User: I have a minibinder aimed at the plasmid maintenance system killer protein from Coriobacteriaceae. How does it sit on the target?

Target: MEILYANGRVKKICTSEKAAHKLFGGDDWLVKALHAKIQALDAAVSLRDILLQPSFHLHPLKNKGRSKLKGYYAIDVKGRSNAWRITLQPLDDNQEPFACTNIDEIAGVVRVVQIEQVSKHYG

Starting binder: QEEERERRKEGREKFRKMNRLYFEEQQEFLKKVGKEVGSDEKKEKLLEKADEKLIEFYMKEYPKYRKRRFYEEEEEEEEERRRRR

Expert: Every structure and outcome here comes from prediction, and real binding may differ. The binder's first two helices do most of the work. Along the first, Phe23, Gln27 and Leu30 cover the target's stretch from Asp49 to Phe56. Along the second, Ile55, Tyr58, Met59 and Tyr62 lie against the target helix bearing Trp29, Ala36 and Gln39.

User: Suppose the first round changes the binder's Asp51 to Pro. Would it become a poorer binder?

Expert: Yes, a far poorer one is predicted. Asp51, in the second helix, forms a salt bridge with target Lys37, whereas the variant cannot be placed reliably. Proline removes the charge and probably disrupts the helix too.

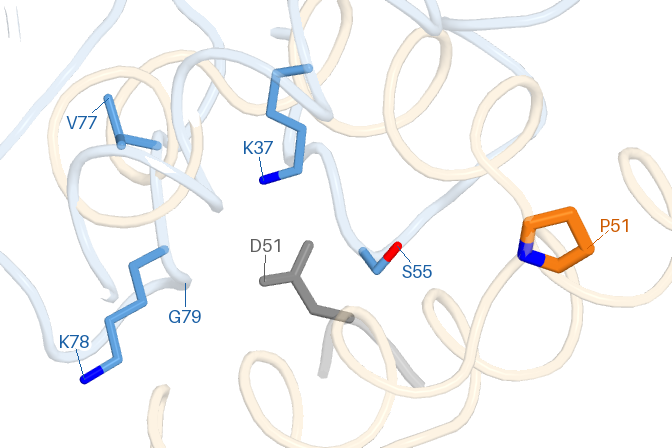
Asp51 to Pro, overlaid on the earlier pose near target Lys37, with the old side chain gray, the new one orange and target residues blue. Throughout, dashed lines are the polar contacts of just the one model drawn; only those that persist from model to model count as bonds in the text.

User: Would one anticipate Leu54 to Tyr binding less well than the incumbent?

Expert: No, one would anticipate far better binding. Leu54, in the second helix, touches only target Phe56. Tyrosine keeps that contact, reaches target Ala36 and Ala40, and hydrogen-bonds to the Ala36 backbone. Small alanines plausibly leave room for the ring and expose backbone to its hydroxyl. Other contacts shift too, with binder Arg12 gaining a salt bridge to target Asp42. This becomes the incumbent.

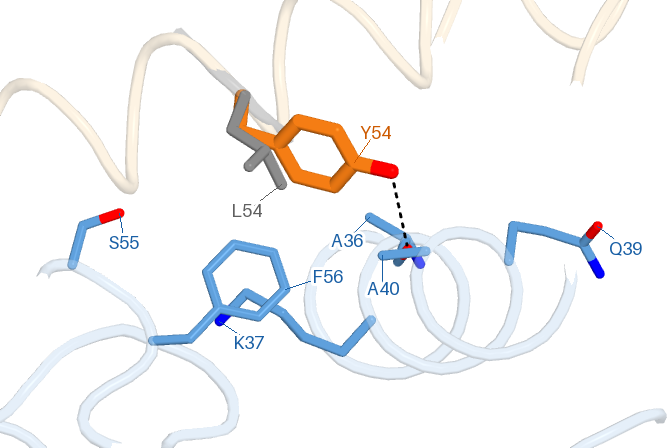
Leu54 to Tyr beside target Ala36, Ala40 and Phe56.

User: How does Asp51 to Tyr change binding?

Expert: It is predicted to erode binding severely. In the incumbent, Asp51 pairs with target Lys37 and hydrogen-bonds to the backbone of target Gly79; with tyrosine, no dependable arrangement emerges. Since proline also fares badly, this spot seems to need a small, negatively charged side chain.

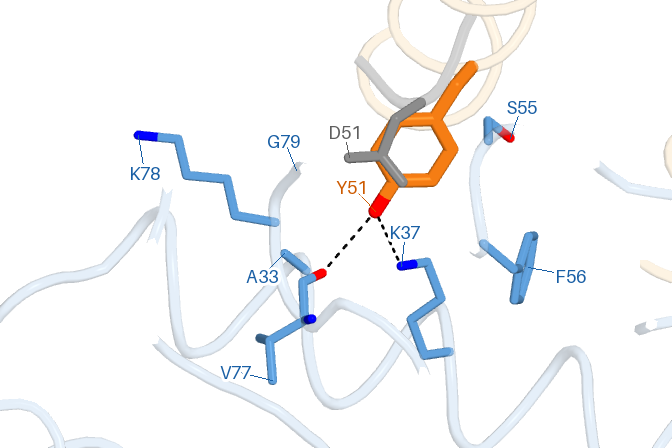
Asp51 to Tyr near target Lys37 and Gly79.

User: Does Gly34 to Leu bring about stronger binding?

Expert: Yes, stronger binding is predicted. Gly34, in the first helix, has no lasting target contact, and leucine just grazes target Pro54. Elsewhere, binder Arg20 gains a hold on target Ala43, while Asp51 loses its bond to Gly79. So light a touch hardly explains the gain; replacing flexible glycine may steady the helix. Leu34 joins Tyr54 in the incumbent.

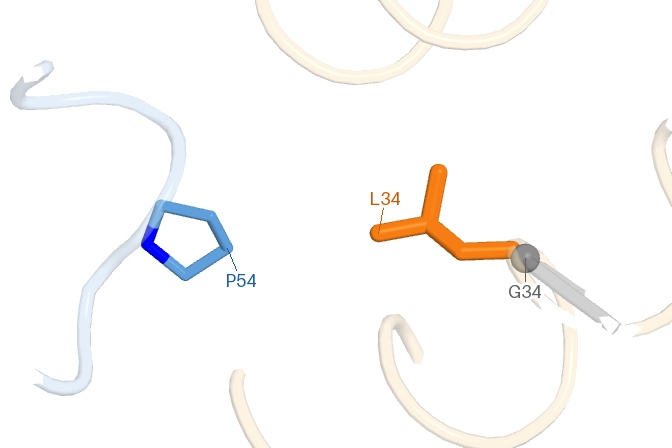
Gly34 to Leu beside target Pro54.

User: Is binding diminished with Tyr62 to Leu?

Expert: Yes, it is predicted to be diminished. Both side chains rest against target Gln39 from the second helix, but the variant loses binder Arg20's packing against target Ala43 and Tyr54's hydrogen bond to the target's Ala40 backbone. The larger ring may help seat the binder. Tyr62 stays.

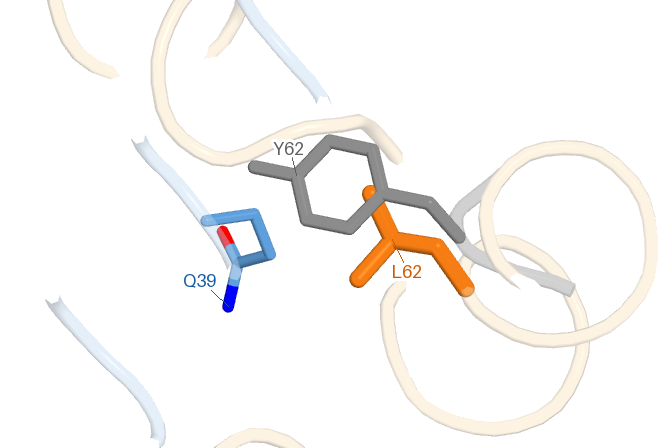
Tyr62 to Leu beside target Gln39.

User: Assuming Tyr54 to Met were built, would it beat the incumbent?

Expert: Probably not; it is predicted to fall far short. Methionine touches target Lys37 and Phe56 but gives up tyrosine's packing and backbone hydrogen bonds at Ala36 and Ala40. Binder Arg12 and Arg16 also lose their salt bridges to target Asp42. Leucine and methionine both trail tyrosine, suggesting that hydrophobicity alone is insufficient, though ring and hydroxyl are not tested separately.

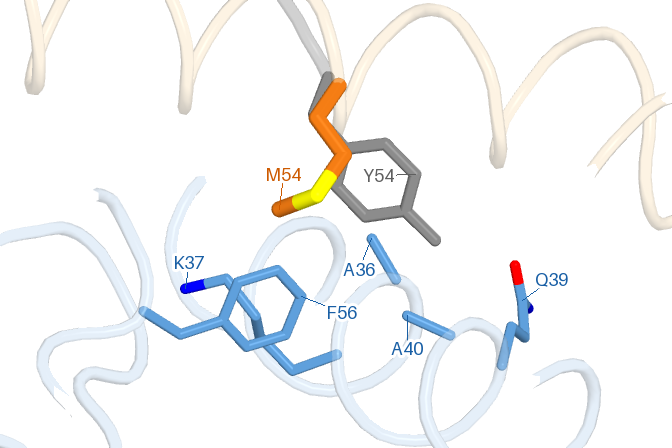
Tyr54 to Met among target Ala36, Lys37, Ala40 and Phe56.

User: With Glu52 to Lys, would this be a poorer binder?

Expert: No, it is predicted to be about as good. Glu52, in the second helix, only brushes target Trp29, while lysine lies against it. Neither the closer contact nor the reversed charge brings a clear benefit, so the incumbent stands.

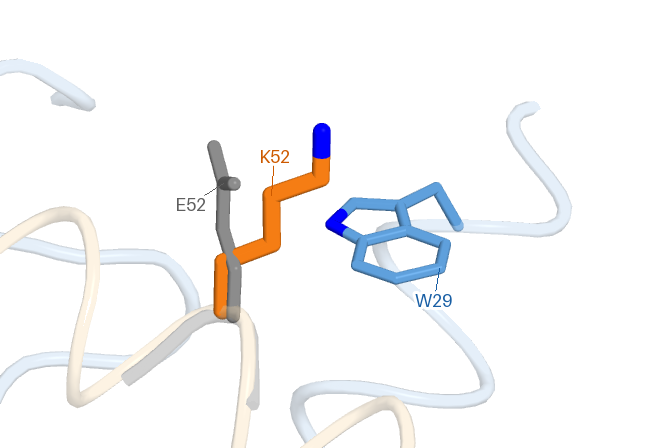
Glu52 to Lys beside target Trp29.

User: Should I anticipate weaker binding from Glu79 to Gln?

Expert: No, comparable binding is anticipated. This position is in the third helix, where neither side chain keeps contact with the target, so the lost charge has no evident partner. Glu79 remains.

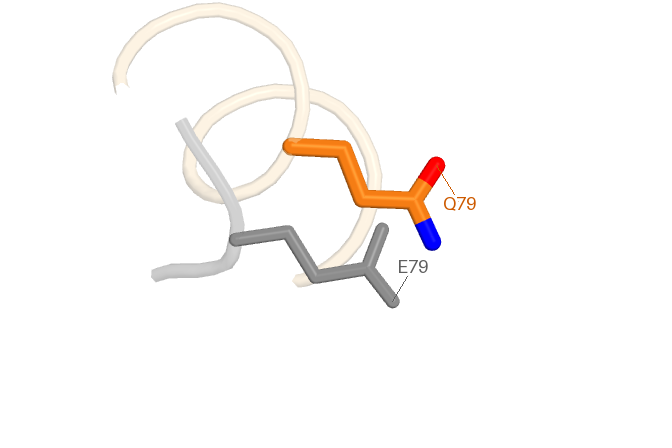
Glu79 to Gln, with the old binder overlaid on the new pose and no target residue nearby.

User: What does Glu44 to Asn do to binding?

Expert: It is expected to leave binding as is. Glu44, in the second helix, hydrogen-bonds to target His57, and the shorter asparagine loses that contact. The bond appears dispensable, perhaps because water can satisfy the same groups. The change is not kept.

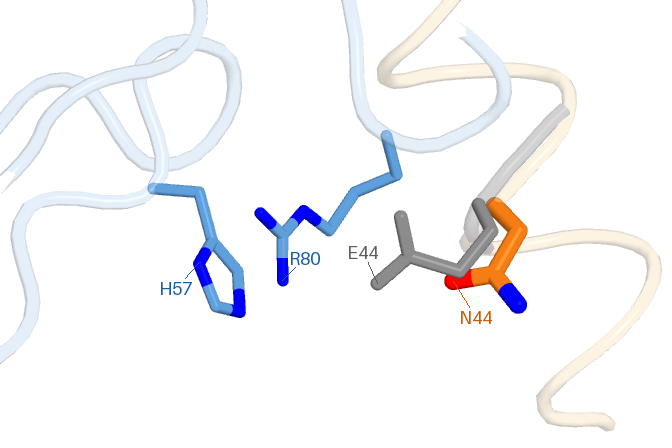
Glu44 to Asn near target His57 and Arg80.

User: Does Glu79 to Arg strengthen binding?

Expert: No, predicted binding matches the incumbent's. Arginine, like glutamate, finds no steady partner on the target. Negative, neutral and positive side chains all appear interchangeable here.

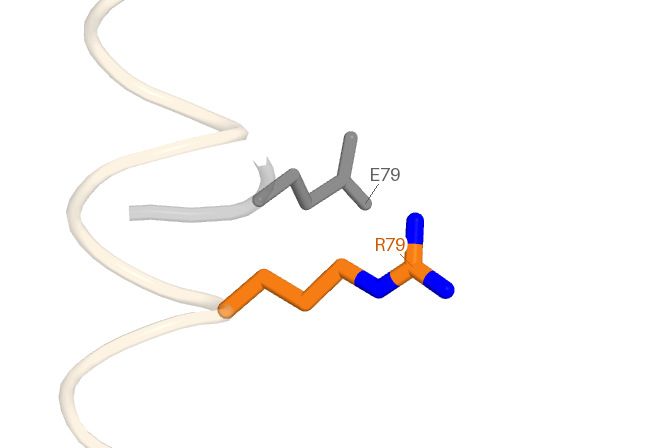
Glu79 to Arg, with the old binder overlaid on the new pose and no target residue in range.

User: Does Arg12 to Asp diminish binding?

Expert: No, it is undiminished in the prediction. Arg12, in the first helix, forms a salt bridge with target Asp42, which aspartate cannot make. Binder Arg16, whose side chain also pairs with Asp42 in the incumbent, may make that bridge redundant. Arg12 is retained.

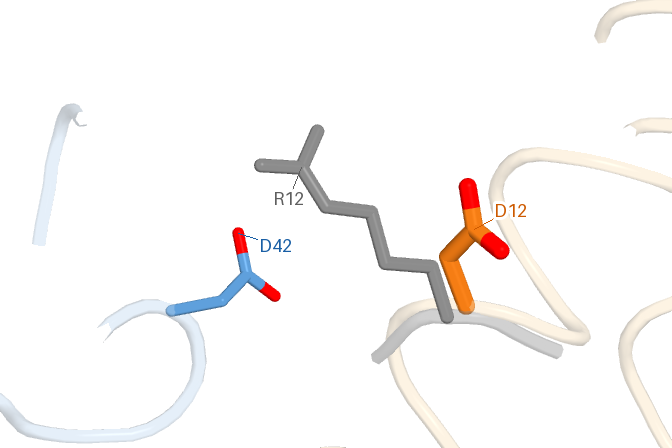
Arg12 to Asp near target Asp42.

User: Would a Gln27 to Met variant beat the incumbent?

Expert: Probably not; they are predicted to be even. From the first helix, Gln27 lies against target Leu52 and Gln53, while methionine keeps only Leu52. A greasier side chain of similar length apparently adds nothing, and Gln27 stays.

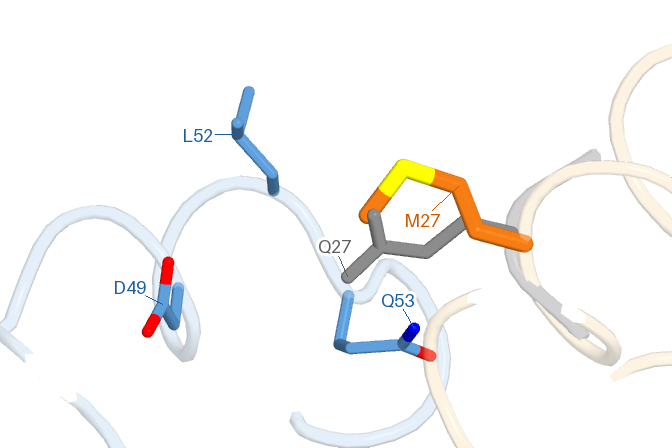
Gln27 to Met near target Asp49, Leu52 and Gln53.

User: Suppose Glu52 to Trp were present. Would binding be poorer?

Expert: No, it should be about as good, by prediction. Tryptophan rests against target Trp29, which glutamate merely skims, and binder Asp51 regains its bond to the target's Gly79 backbone. Lysine does the same with the same result, so this position seems tolerant. The incumbent holds.

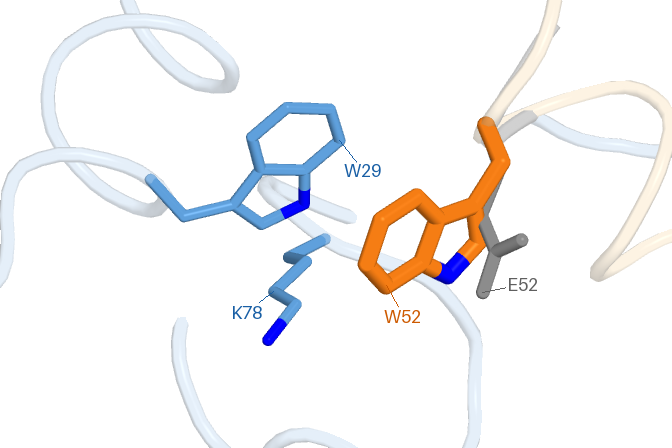
Glu52 to Trp near target Trp29 and Lys78.

User: Would one expect Phe23 to Met to bind less well?

Expert: No, one would expect better binding. Phe23, in the first helix, touches target Ala40, Gln53 and Phe56; methionine keeps Gln53 and Phe56 but lets go of Ala40. The contacts alone do not explain the gain, though a flexible chain may fit better than a rigid ring where Tyr54 also meets the target. Met23 enters the incumbent.

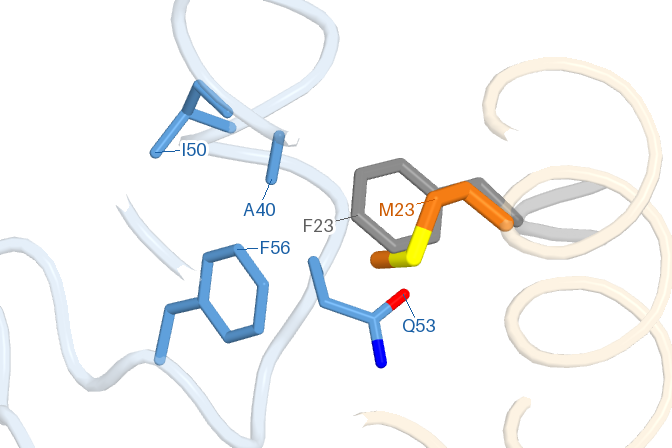
Phe23 to Met among target Ala40, Ile50, Gln53 and Phe56.

User: Briefly, how does Arg81 to Gly affect binding?

Expert: Predicted binding stays as it is. Neither residue engages the target from this spot near the end of the third helix, so any added flexibility probably spares the interface. The change is not adopted.

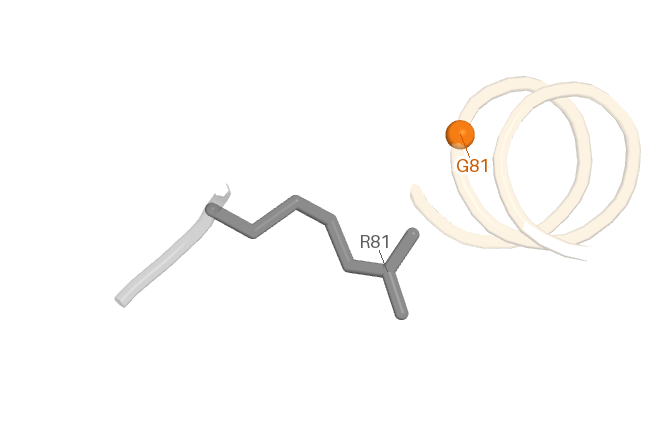
Arg81 to Gly, with the old binder overlaid on the new pose and no target residue close by.

User: Does stronger binding result from Lys9 to Asp?

Expert: No, it is predicted to match the incumbent. Early in the first helix, neither lysine nor aspartate holds a target contact, which likely explains why reversing the charge matters little. Lys9 stays.

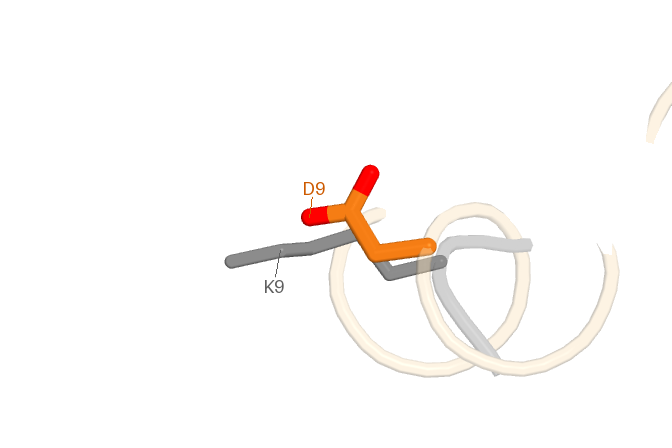
Lys9 to Asp, with no target residue near enough to draw.

User: Is binding diminished in the Ile55 to Lys variant?

Expert: Yes, greatly so in the prediction. Ile55, in the second helix, nestles against target Trp29, Lys32 and Ala33, whereas the variant has no trustworthy placement. Lysine would put a charge into a largely nonpolar contact flanked by target lysines, a likely reason for the loss. Ile55 stays.

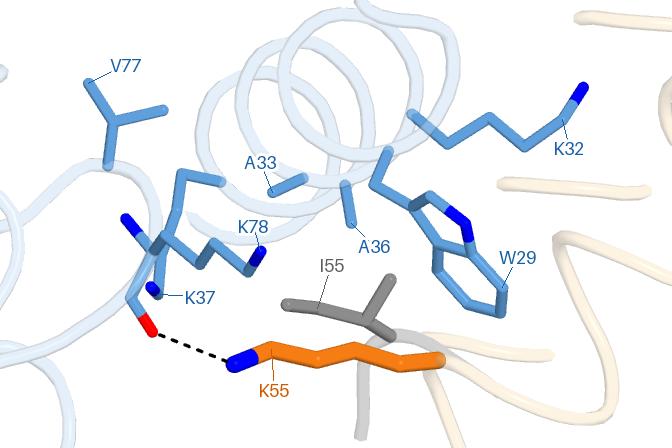
Ile55 to Lys near target Trp29, Lys32, Ala33 and Lys37.

User: If Ala50 to Thr were built, would it outdo the incumbent?

Expert: Probably not; the prediction has them level. Ala50, in the second helix, is only just in touch with target Ser55. Threonine meets it more fully, and binder Met23 reaches target Ala40, but these additions seem too minor to matter.

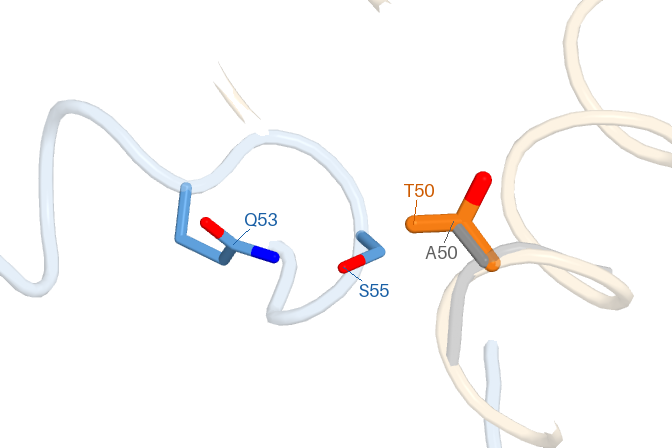
Ala50 to Thr near target Gln53 and Ser55.

User: Which design is best overall, and what does this target want?

Expert: The best carries Leu54 to Tyr, Gly34 to Leu and Phe23 to Met. It is predicted to bind far better than the start, with a confidently modelled interface.

Final binder: QEEERERRKEGREKFRKMNRLYMEEQQEFLKKVLKEVGSDEKKEKLLEKADEKYIEFYMKEYPKYRKRRFYEEEEEEEEERRRRR

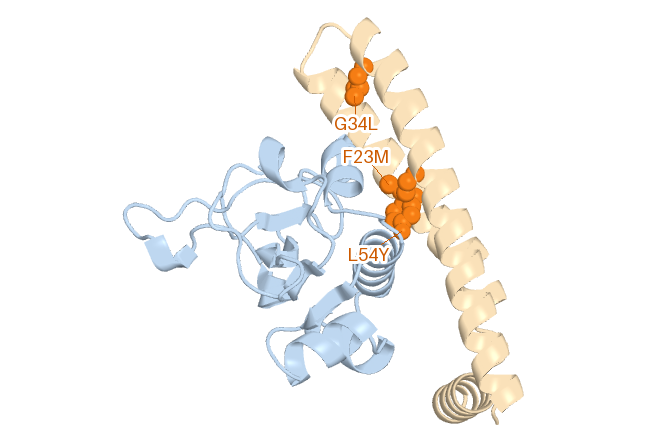
The final complex, with the target pale blue, the binder pale orange and side chains that differ from the start as orange spheres.

The predictions favor a core built on the binder's second helix: a small acid at 51 facing target Lys37, tyrosine at 54 spanning target Ala36, Ala40 and Phe56 while bonding to backbone, and nonpolar isoleucine at 55 against target Trp29 and Ala33. They also prefer tyrosine to leucine at 62, beside target Gln39. In the first helix, they favor methionine over phenylalanine at 23 and leucine over glycine at 34.

They argue against proline or tyrosine at 51, leucine or methionine at 54, and lysine at 55. The changes tried at binder positions 9, 12, 27, 44, 50, 52, 79 and 81 make little predicted difference, so a contact gained or lost there counts for less than preserving that core.